Student: The target is the plasmid maintenance system killer protein from Bacteroidota, or possibly one domain of it: MIYSITHKGLKKYWTKDDSSKLPSEMIDRIREILDIIDSVEEVPQDFEPFKGLRLHPLKGKLKGFWSVDVTGNYRIIFRFESKNAYDLDLLDTH

The starting nanobody is: QVQLVESGGGLVQAGGSLRLSCAASGRTRSIIAMGWFRQAPGKEREIVGAIDWKSGKTYYADSVRGRVTISRDYAQNTVYLQMNSLKPEDTAVYYCAALLVGDNPNIIRPEDYDYWGQGTQVTVSS

Backbone model:
Amino acid sequence: MIYSITHKGLKKYWTKDDSSKLPSEMIDRIREILDIIDSVEEVPQDFEPFKGLRLHPLKGKLKGFWSVDVTGNYRIIFRFESKNAYDLDLLDTH
Amino acid sequence: QVQLVESGGGLVQAGGSLRLSCAASGRTRSIIAMGWFRQAPGKEREIVGAIDWKSGKTYYADSVRGRVTISRDYAQNTVYLQMNSLKPEDTAVYYCAALLVGDNPNIIRPEDYDYWGQGTQVTVSS
């Protein structure tokens, strides 16, 4: 399940249903991704049905994070341990 | 909003057992852990134990270790505290609390818990 969120807009949306700090065109996609991340118990195994997310591990400064594609240049990154997802962030890779 | 309703408190003789229940309702998606806390007269509120909601991993205070068990009904959004071998020192108001998704939530820290029940009295007579 989603355990911690560092991104202020994602946290507000997930905890309060307030999407006002997120790009409006991405809200439905973000919700889909958050619901998937909340439901998984093993990474990468439980992302196998969701190949369009292009789940992959990050390296360098973000070593220990997984990345999934939102839309365009936006990604959601997270750590995963013991059935819980940590430190969710929304990145713009421009 | 999350509402928490405790039940199962009461008077019990030393050596007896009680089972407390706490039902969560409202926006429960963001609950990552449920905790049981207690406060005796003239003392600070202290953790009894907590359960990580998804993994089911439990944490217990040393003062109650081996005498209490926390369990949850995931489908009913309900947490239980089974207390055995009760002592007069266990007399307190017992609170259910919900820990929500946060930046750096700590399951054993009372100040990190976002919602609290009204409490249920447990009295252990000698």

Tutor: Every structure here is computed rather than measured, and each change in binding reflects how a prediction rates that variant's interface.

Student: Numbering straight along each chain, what happens with the nanobody's Asp103 to Thr, in CDR3?

Tutor: Predicted binding is improved. Asp103 only grazes the target's Ser4, Ile5, Thr6, Lys11 and Asp87, whereas threonine makes a hydrogen bond to Lys11, on a helix. That bond probably helps, as may removing a negative charge near Asp87. This mutant becomes the working design.

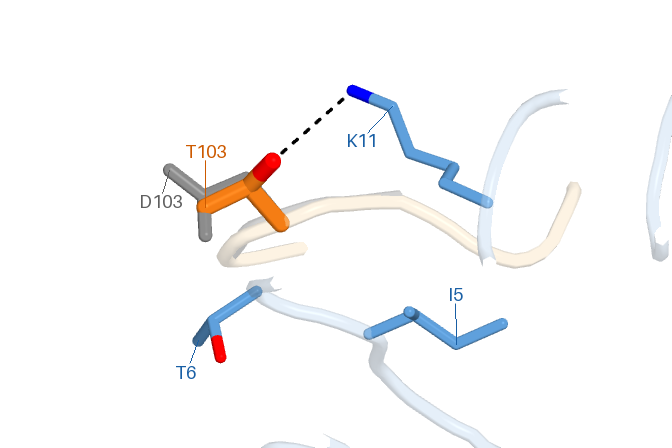
Asp103 to Thr beside the target's Ile5, Thr6 and Lys11, with the old side chain gray, the new one orange and target residues blue. Throughout, dashed lines are the polar contacts of just the one model drawn; the description keeps to bonds found in a majority of the models.

Student: What about its neighbor, Gly102 to Leu?

Tutor: This mutant is predicted to bind worse. Gly102 makes a backbone-to-backbone hydrogen bond with the target's Ile5, and with leucine the model finds no reliable docking position. A side chain may get in the way where two backbones come so close. Glycine stays.

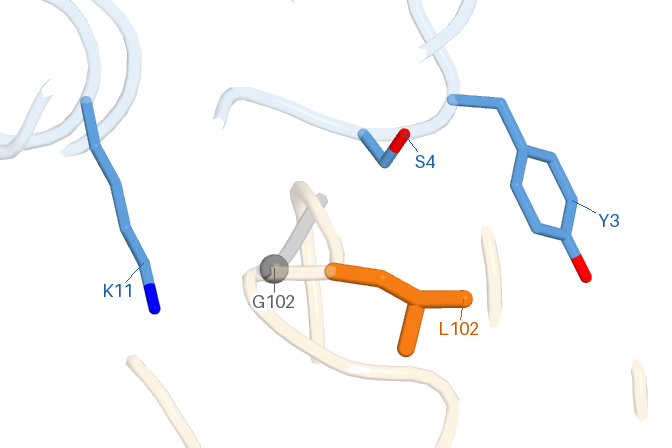
Gly102 to Leu, with the target's Tyr3, Ser4 and Lys11.

Student: And Val101 to Leu, also in CDR3?

Tutor: Predicted affinity is far lower. Val101 nestles between the target's N-terminal stretch, from Ile2 to Ile5, and the helix residues Trp14 and Thr15. Leucine is also hydrophobic, but it is longer and branches farther from the backbone, and the mutant cannot be placed with confidence. I infer a snug site where shape matters.

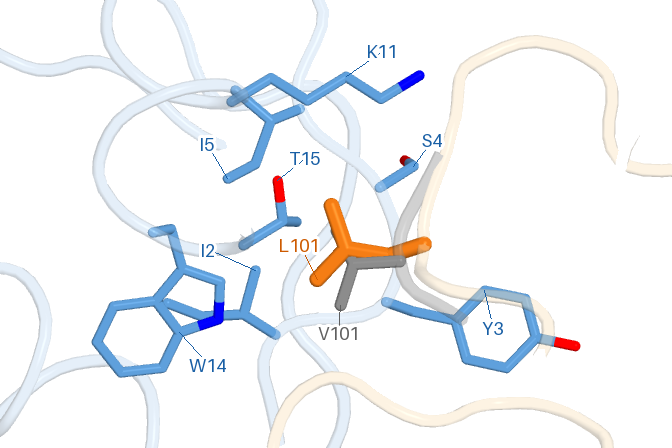
Val101 to Leu among the target's Ile2, Tyr3, Ser4, Ile5, Lys11, Trp14 and Thr15.

Student: Farther along that loop, how does Ile107 to Asn fare?

Tutor: It is a poorer predicted binder. Ile107 merely brushes the target's Tyr3, yet with asparagine the binding arrangement becomes uncertain. So faint a contact doesn't explain the result, though isoleucine might help support the loop's shape.

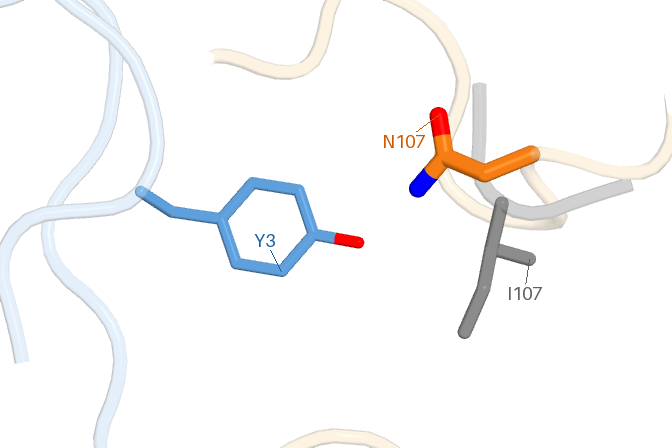
Ile107 to Asn near the target's Tyr3, with the mutant laid onto the earlier design's pose.

Student: What does Gly102 to Ile do?

Tutor: Predicted affinity decreases. As with leucine, no dependable complex emerges to replace the one in which glycine bonds to the target's Ile5. Isoleucine branches right beside the backbone, so it could both crowd the target and restrict shapes that glycine adopts easily.

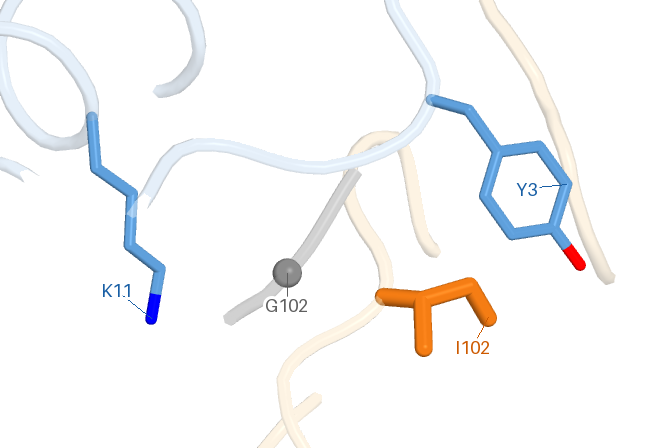
Gly102 to Ile, with the target's Tyr3 and Lys11.

Student: Over in CDR1, what about Arg29 to Glu?

Tutor: Predicted binding is reduced. In the working design, Arg29 lies against the target's Trp14, hydrogen-bonds to its backbone and forms a salt bridge with Asp17, although it also sits near the like-charged Arg31. Glutamate holds no lasting contact with the target, and the nanobody's Lys54 loses touch with the target's Glu41. Any relief from repulsion by Arg31 seems too small to repay those losses.

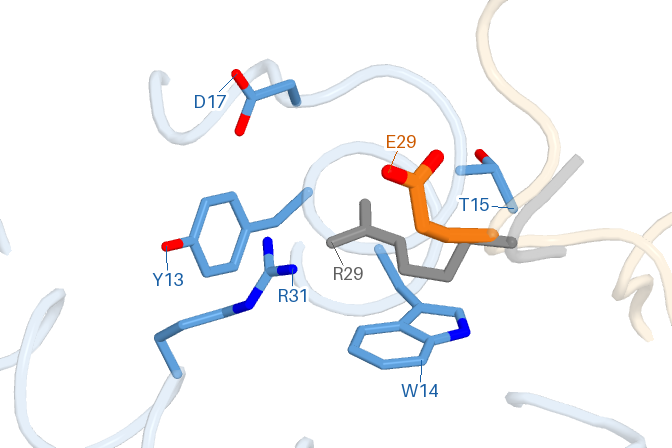
Arg29 to Glu, with the target's Tyr13, Trp14, Thr15, Asp17 and Arg31.

Student: In CDR2, what comes of Asp52 to Trp?

Tutor: The mutant is predicted to bind much worse. Asp52 hydrogen-bonds to Asn84, on a strand of the target, and the tryptophan version has no trustworthy placement. A large ring system is probably too bulky here and a poor substitute for a carboxylate as a bonding partner.

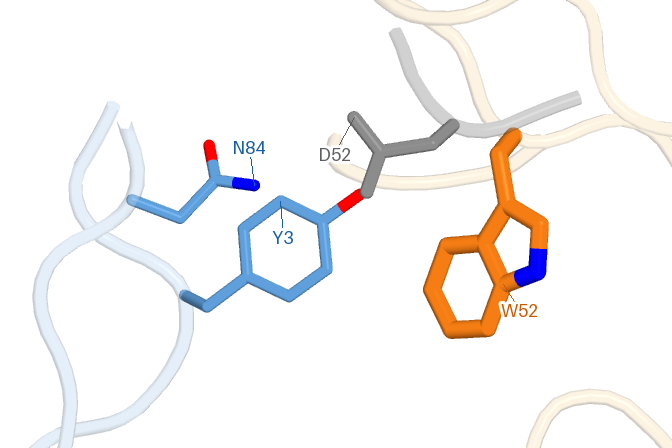
Asp52 to Trp, with the target's Tyr3 and Asn84.

Student: And Arg29 to Asp?

Tutor: Predicted affinity is lower. The short acidic side chain gives up arginine's contacts with the target's Trp14 and Asp17 and only skims Met1. Its CDR1 neighbors suffer too: Arg27 loses its salt bridge to Asp17, and Ser30 its hydrogen bond to the Trp14 backbone. The swap appears to loosen the loop as a whole.

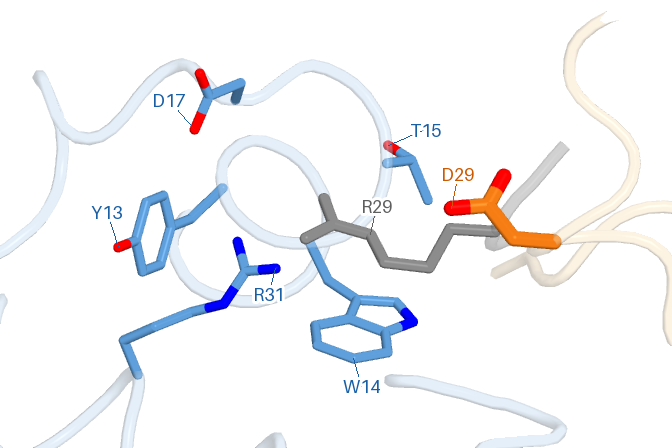
Arg29 to Asp, with the target's Tyr13, Trp14, Thr15, Asp17 and Arg31.

Student: How about an uncharged residue there, Arg29 to Leu?

Tutor: That gives a poorer predicted binder. Leucine leaves the target's Trp14 and hardly reaches Met1. The nanobody's Arg27 also stops packing against Asp17, and its Ser30 against Thr15. Negative charge therefore cannot be the whole problem at this position. What these swaps share is lost contact with Trp14 and Asp17.

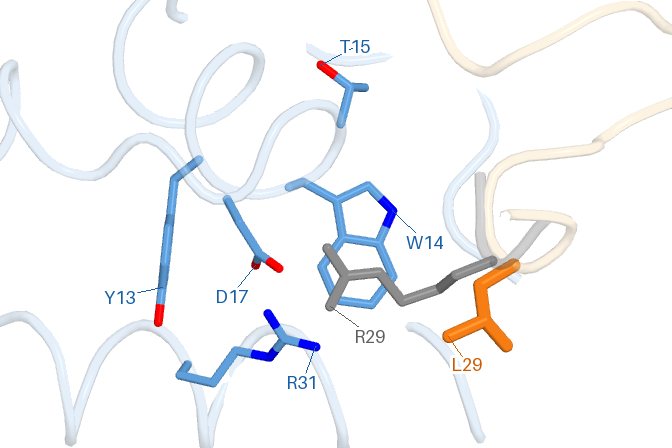
Arg29 to Leu, with the target's Tyr13, Trp14, Thr15, Asp17 and Arg31.

Student: What happens with Asp52 to Leu?

Tutor: Predicted binding is reduced. Leucine is closer to aspartate in size, but its side chain cannot hydrogen-bond to the target's Asn84, and it makes only glancing contact with Tyr3. The nanobody's nearby Lys54 also comes away from the target's Glu41. This suggests that polar chemistry matters here as well as size.

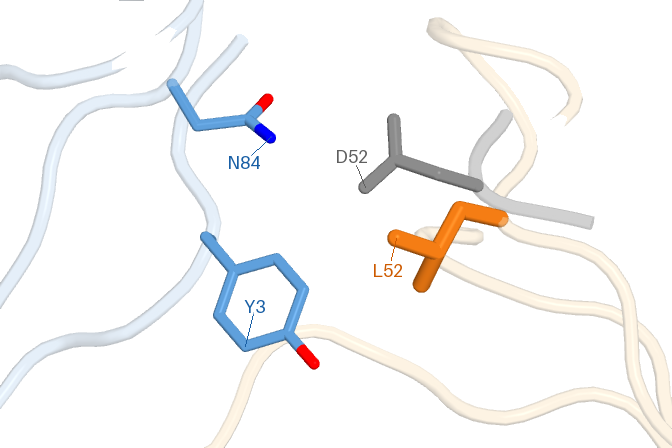
Asp52 to Leu, with the target's Tyr3 and Asn84.

Student: Back in CDR3, what about Val101 to Gln?

Tutor: Predicted affinity falls sharply, and the model cannot settle on a docked arrangement. Glutamine brings a longer, polar side chain to the spot where valine fits against the target's Ile2, Ile5 and Trp14. Burying an amide without bonding partners is costly, and since leucine also fares badly, length is a plausible shared cause.

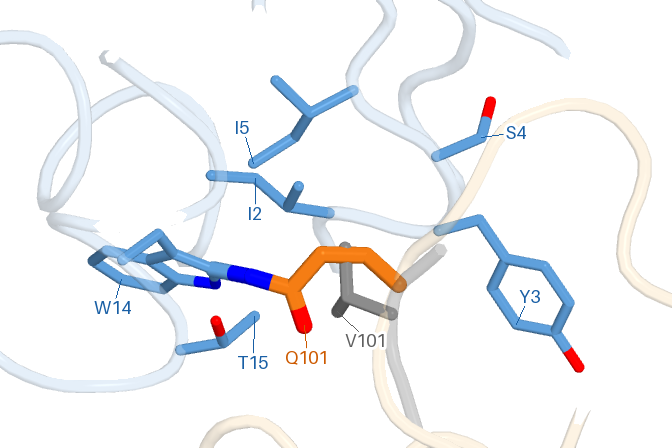
Val101 to Gln among the target's Ile2, Tyr3, Ser4, Ile5, Trp14 and Thr15.

Student: And Gly102 to Val?

Tutor: It is predicted to bind worse. The nanobody shifts on the target, so that Val102 packs against Tyr3 and bonds to its backbone instead of that of Ile5. The nanobody's Leu100 and Asp114 now meet the target's Thr15, but CDR1 pays a price. Arg29 no longer packs against Trp14, and Arg27 trades its salt bridge with Asp17 for a place near the target's positive Arg31. The original fit apparently has little room for a branched side chain at 102.

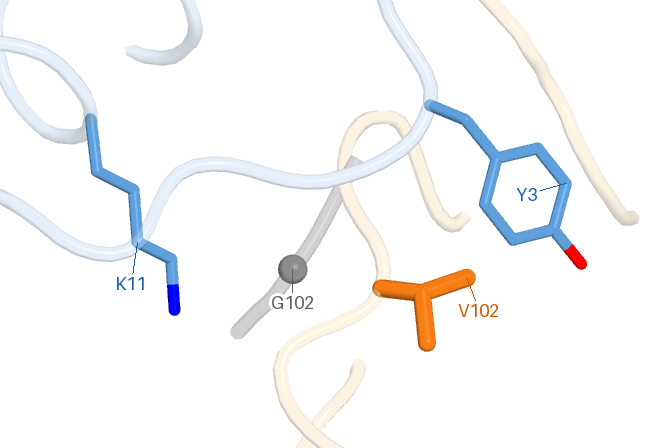
Gly102 to Val, with the target's Tyr3 and Lys11.

Student: What does Arg29 to Phe do?

Tutor: Predicted binding is essentially unchanged. Phenylalanine lacks arginine's hydrogen bond and salt bridge, but it still lies against the target's Trp14 and carries no charge to repel Arg31. Elsewhere, the nanobody's Lys54 gains contact with the target's Lys83, while Arg27 packs less against Asp17 and Ser30 loses its hold on Trp14 and Thr15. Among the replacements, only phenylalanine keeps the Trp14 contact, which suggests that a flat group against that ring matters more than positive charge. With no clear gain, Arg29 stays.

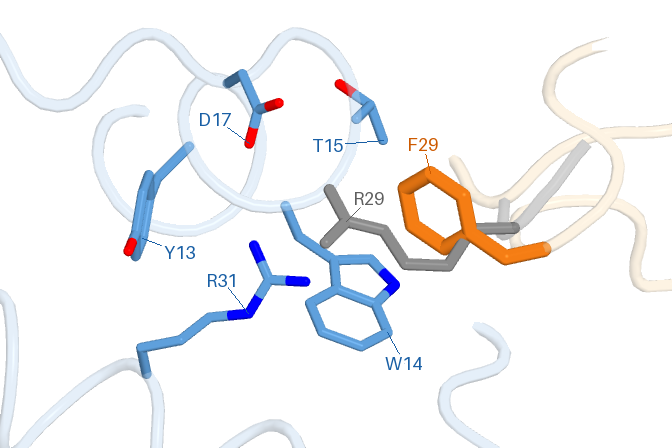
Arg29 to Phe, with the target's Tyr13, Trp14, Thr15, Asp17 and Arg31.

Student: How does Asp52 to Glu fare?

Tutor: Predicted affinity increases. Glutamate keeps the hydrogen bond to the target's Asn84 and, being one carbon longer, also packs against Tyr3. The nanobody's Arg27 loses some packing with the target's Asp17, but the balance is favorable. Unlike leucine or tryptophan, glutamate seems to add reach while preserving the polar link. The working design now carries Glu52 and Thr103.

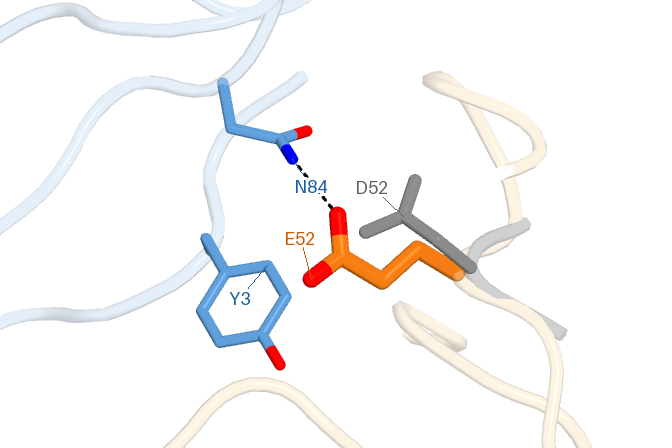
Asp52 to Glu, with the target's Tyr3 and Asn84.

Student: With Glu52 in place, what about Val101 to Leu?

Tutor: It is a far poorer predicted binder. Valine here touches the target's Ile2, Ser4, Ile5, Trp14 and Thr15, and leucine again leaves the docking unresolved. The CDR2 change does not appear to make this site any more forgiving.

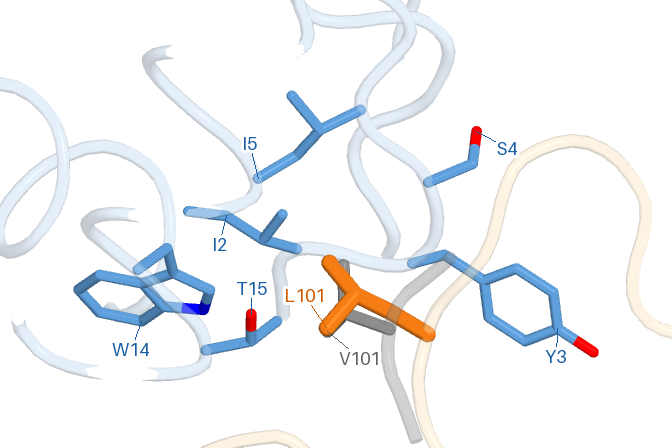
Val101 to Leu among the target's Ile2, Tyr3, Ser4, Ile5, Trp14 and Thr15.

Student: And Gly102 to Leu on that same working design?

Tutor: Predicted binding is greatly reduced. Glycine still pairs with the backbone of the target's Ile5, while the leucine mutant has no convincing bound arrangement. That agrees with the other swaps at this position.

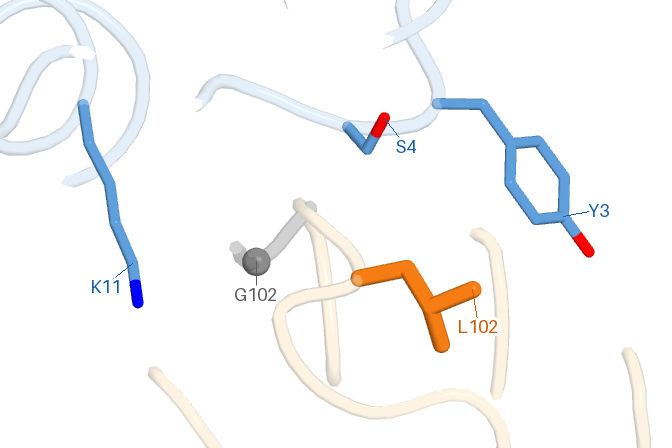
Gly102 to Leu, with the target's Tyr3, Ser4 and Lys11.

Student: In CDR1, what happens with Ser30 to Leu?

Tutor: The mutant is predicted to bind far better. In the current working design, Ser30 has only a light touch on the target's Trp14 and Thr15, whereas leucine packs against both. A larger hydrophobic side chain can cover the tryptophan ring and the threonine methyl group, which probably accounts for the gain. Leu30 is carried forward.

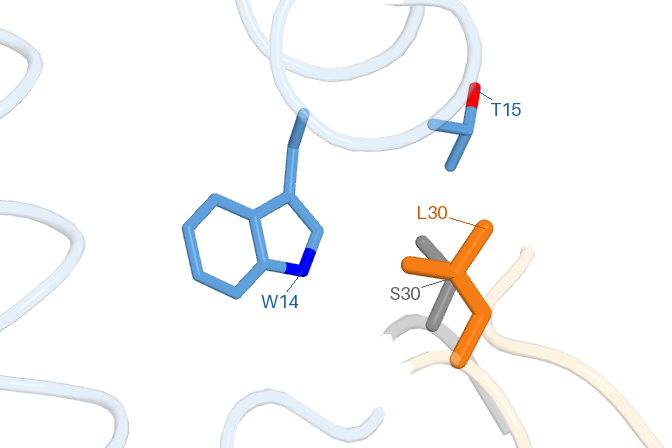
Ser30 to Leu, with the target's Trp14 and Thr15.

Student: Which design is best overall?

Tutor: The one combining Ser30 to Leu, Asp52 to Glu and Asp103 to Thr. Its predicted affinity is far higher than the starting nanobody's, and its interface is modelled with confidence. The sequence is: QVQLVESGGGLVQAGGSLRLSCAASGRTRLIIAMGWFRQAPGKEREIVGAIEWKSGKTYYADSVRGRVTISRDYAQNTVYLQMNSLKPEDTAVYYCAALLVGTNPNIIRPEDYDYWGQGTQVTVSS

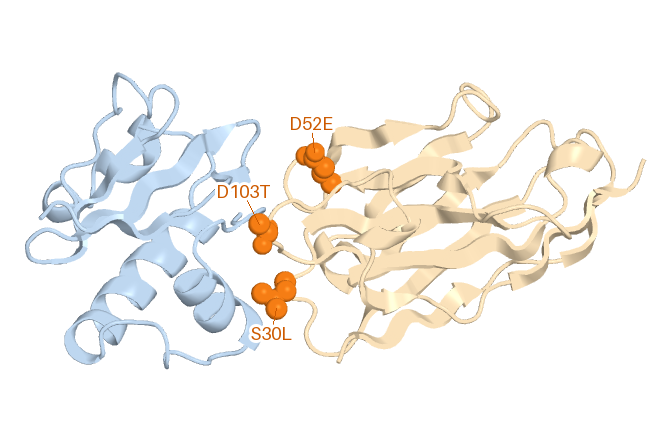
The whole final complex, with the target pale blue, the nanobody pale orange and the side chains that differ from the start as orange spheres.

Student: So what does this target want from a binder?

Tutor: The predictions favor a close CDR3 fit along the target's N-terminal stretch. That means compact, hydrophobic Val101 against Ile2, Ile5 and Thr15, glycine at 102 pairing with the Ile5 backbone, and a small hydroxyl-bearing Thr103 bonding to Lys11.

In CDR1, they favor leucine at 30 to cover the target's Trp14 and Thr15, and arginine or phenylalanine at 29 beside Trp14. In CDR2, they favor glutamate at 52, which reaches both Tyr3 and Asn84.

Other nanobody residues support the modelled interface, though no swap tests them. Arg27 and Lys54 form salt bridges with the target's Asp17 and Glu41, Ser55 and Lys57 meet Ser82, and Ile32 and Pro105 rest against Tyr3.

The predictions argue against longer side chains at 101, branched ones at 102, acidic residues or leucine at 29, leucine or tryptophan at 52, and asparagine at 107. Added bulk looks useful where it tightens a loose contact, and costly where the fit is already close or a polar bond is sacrificed.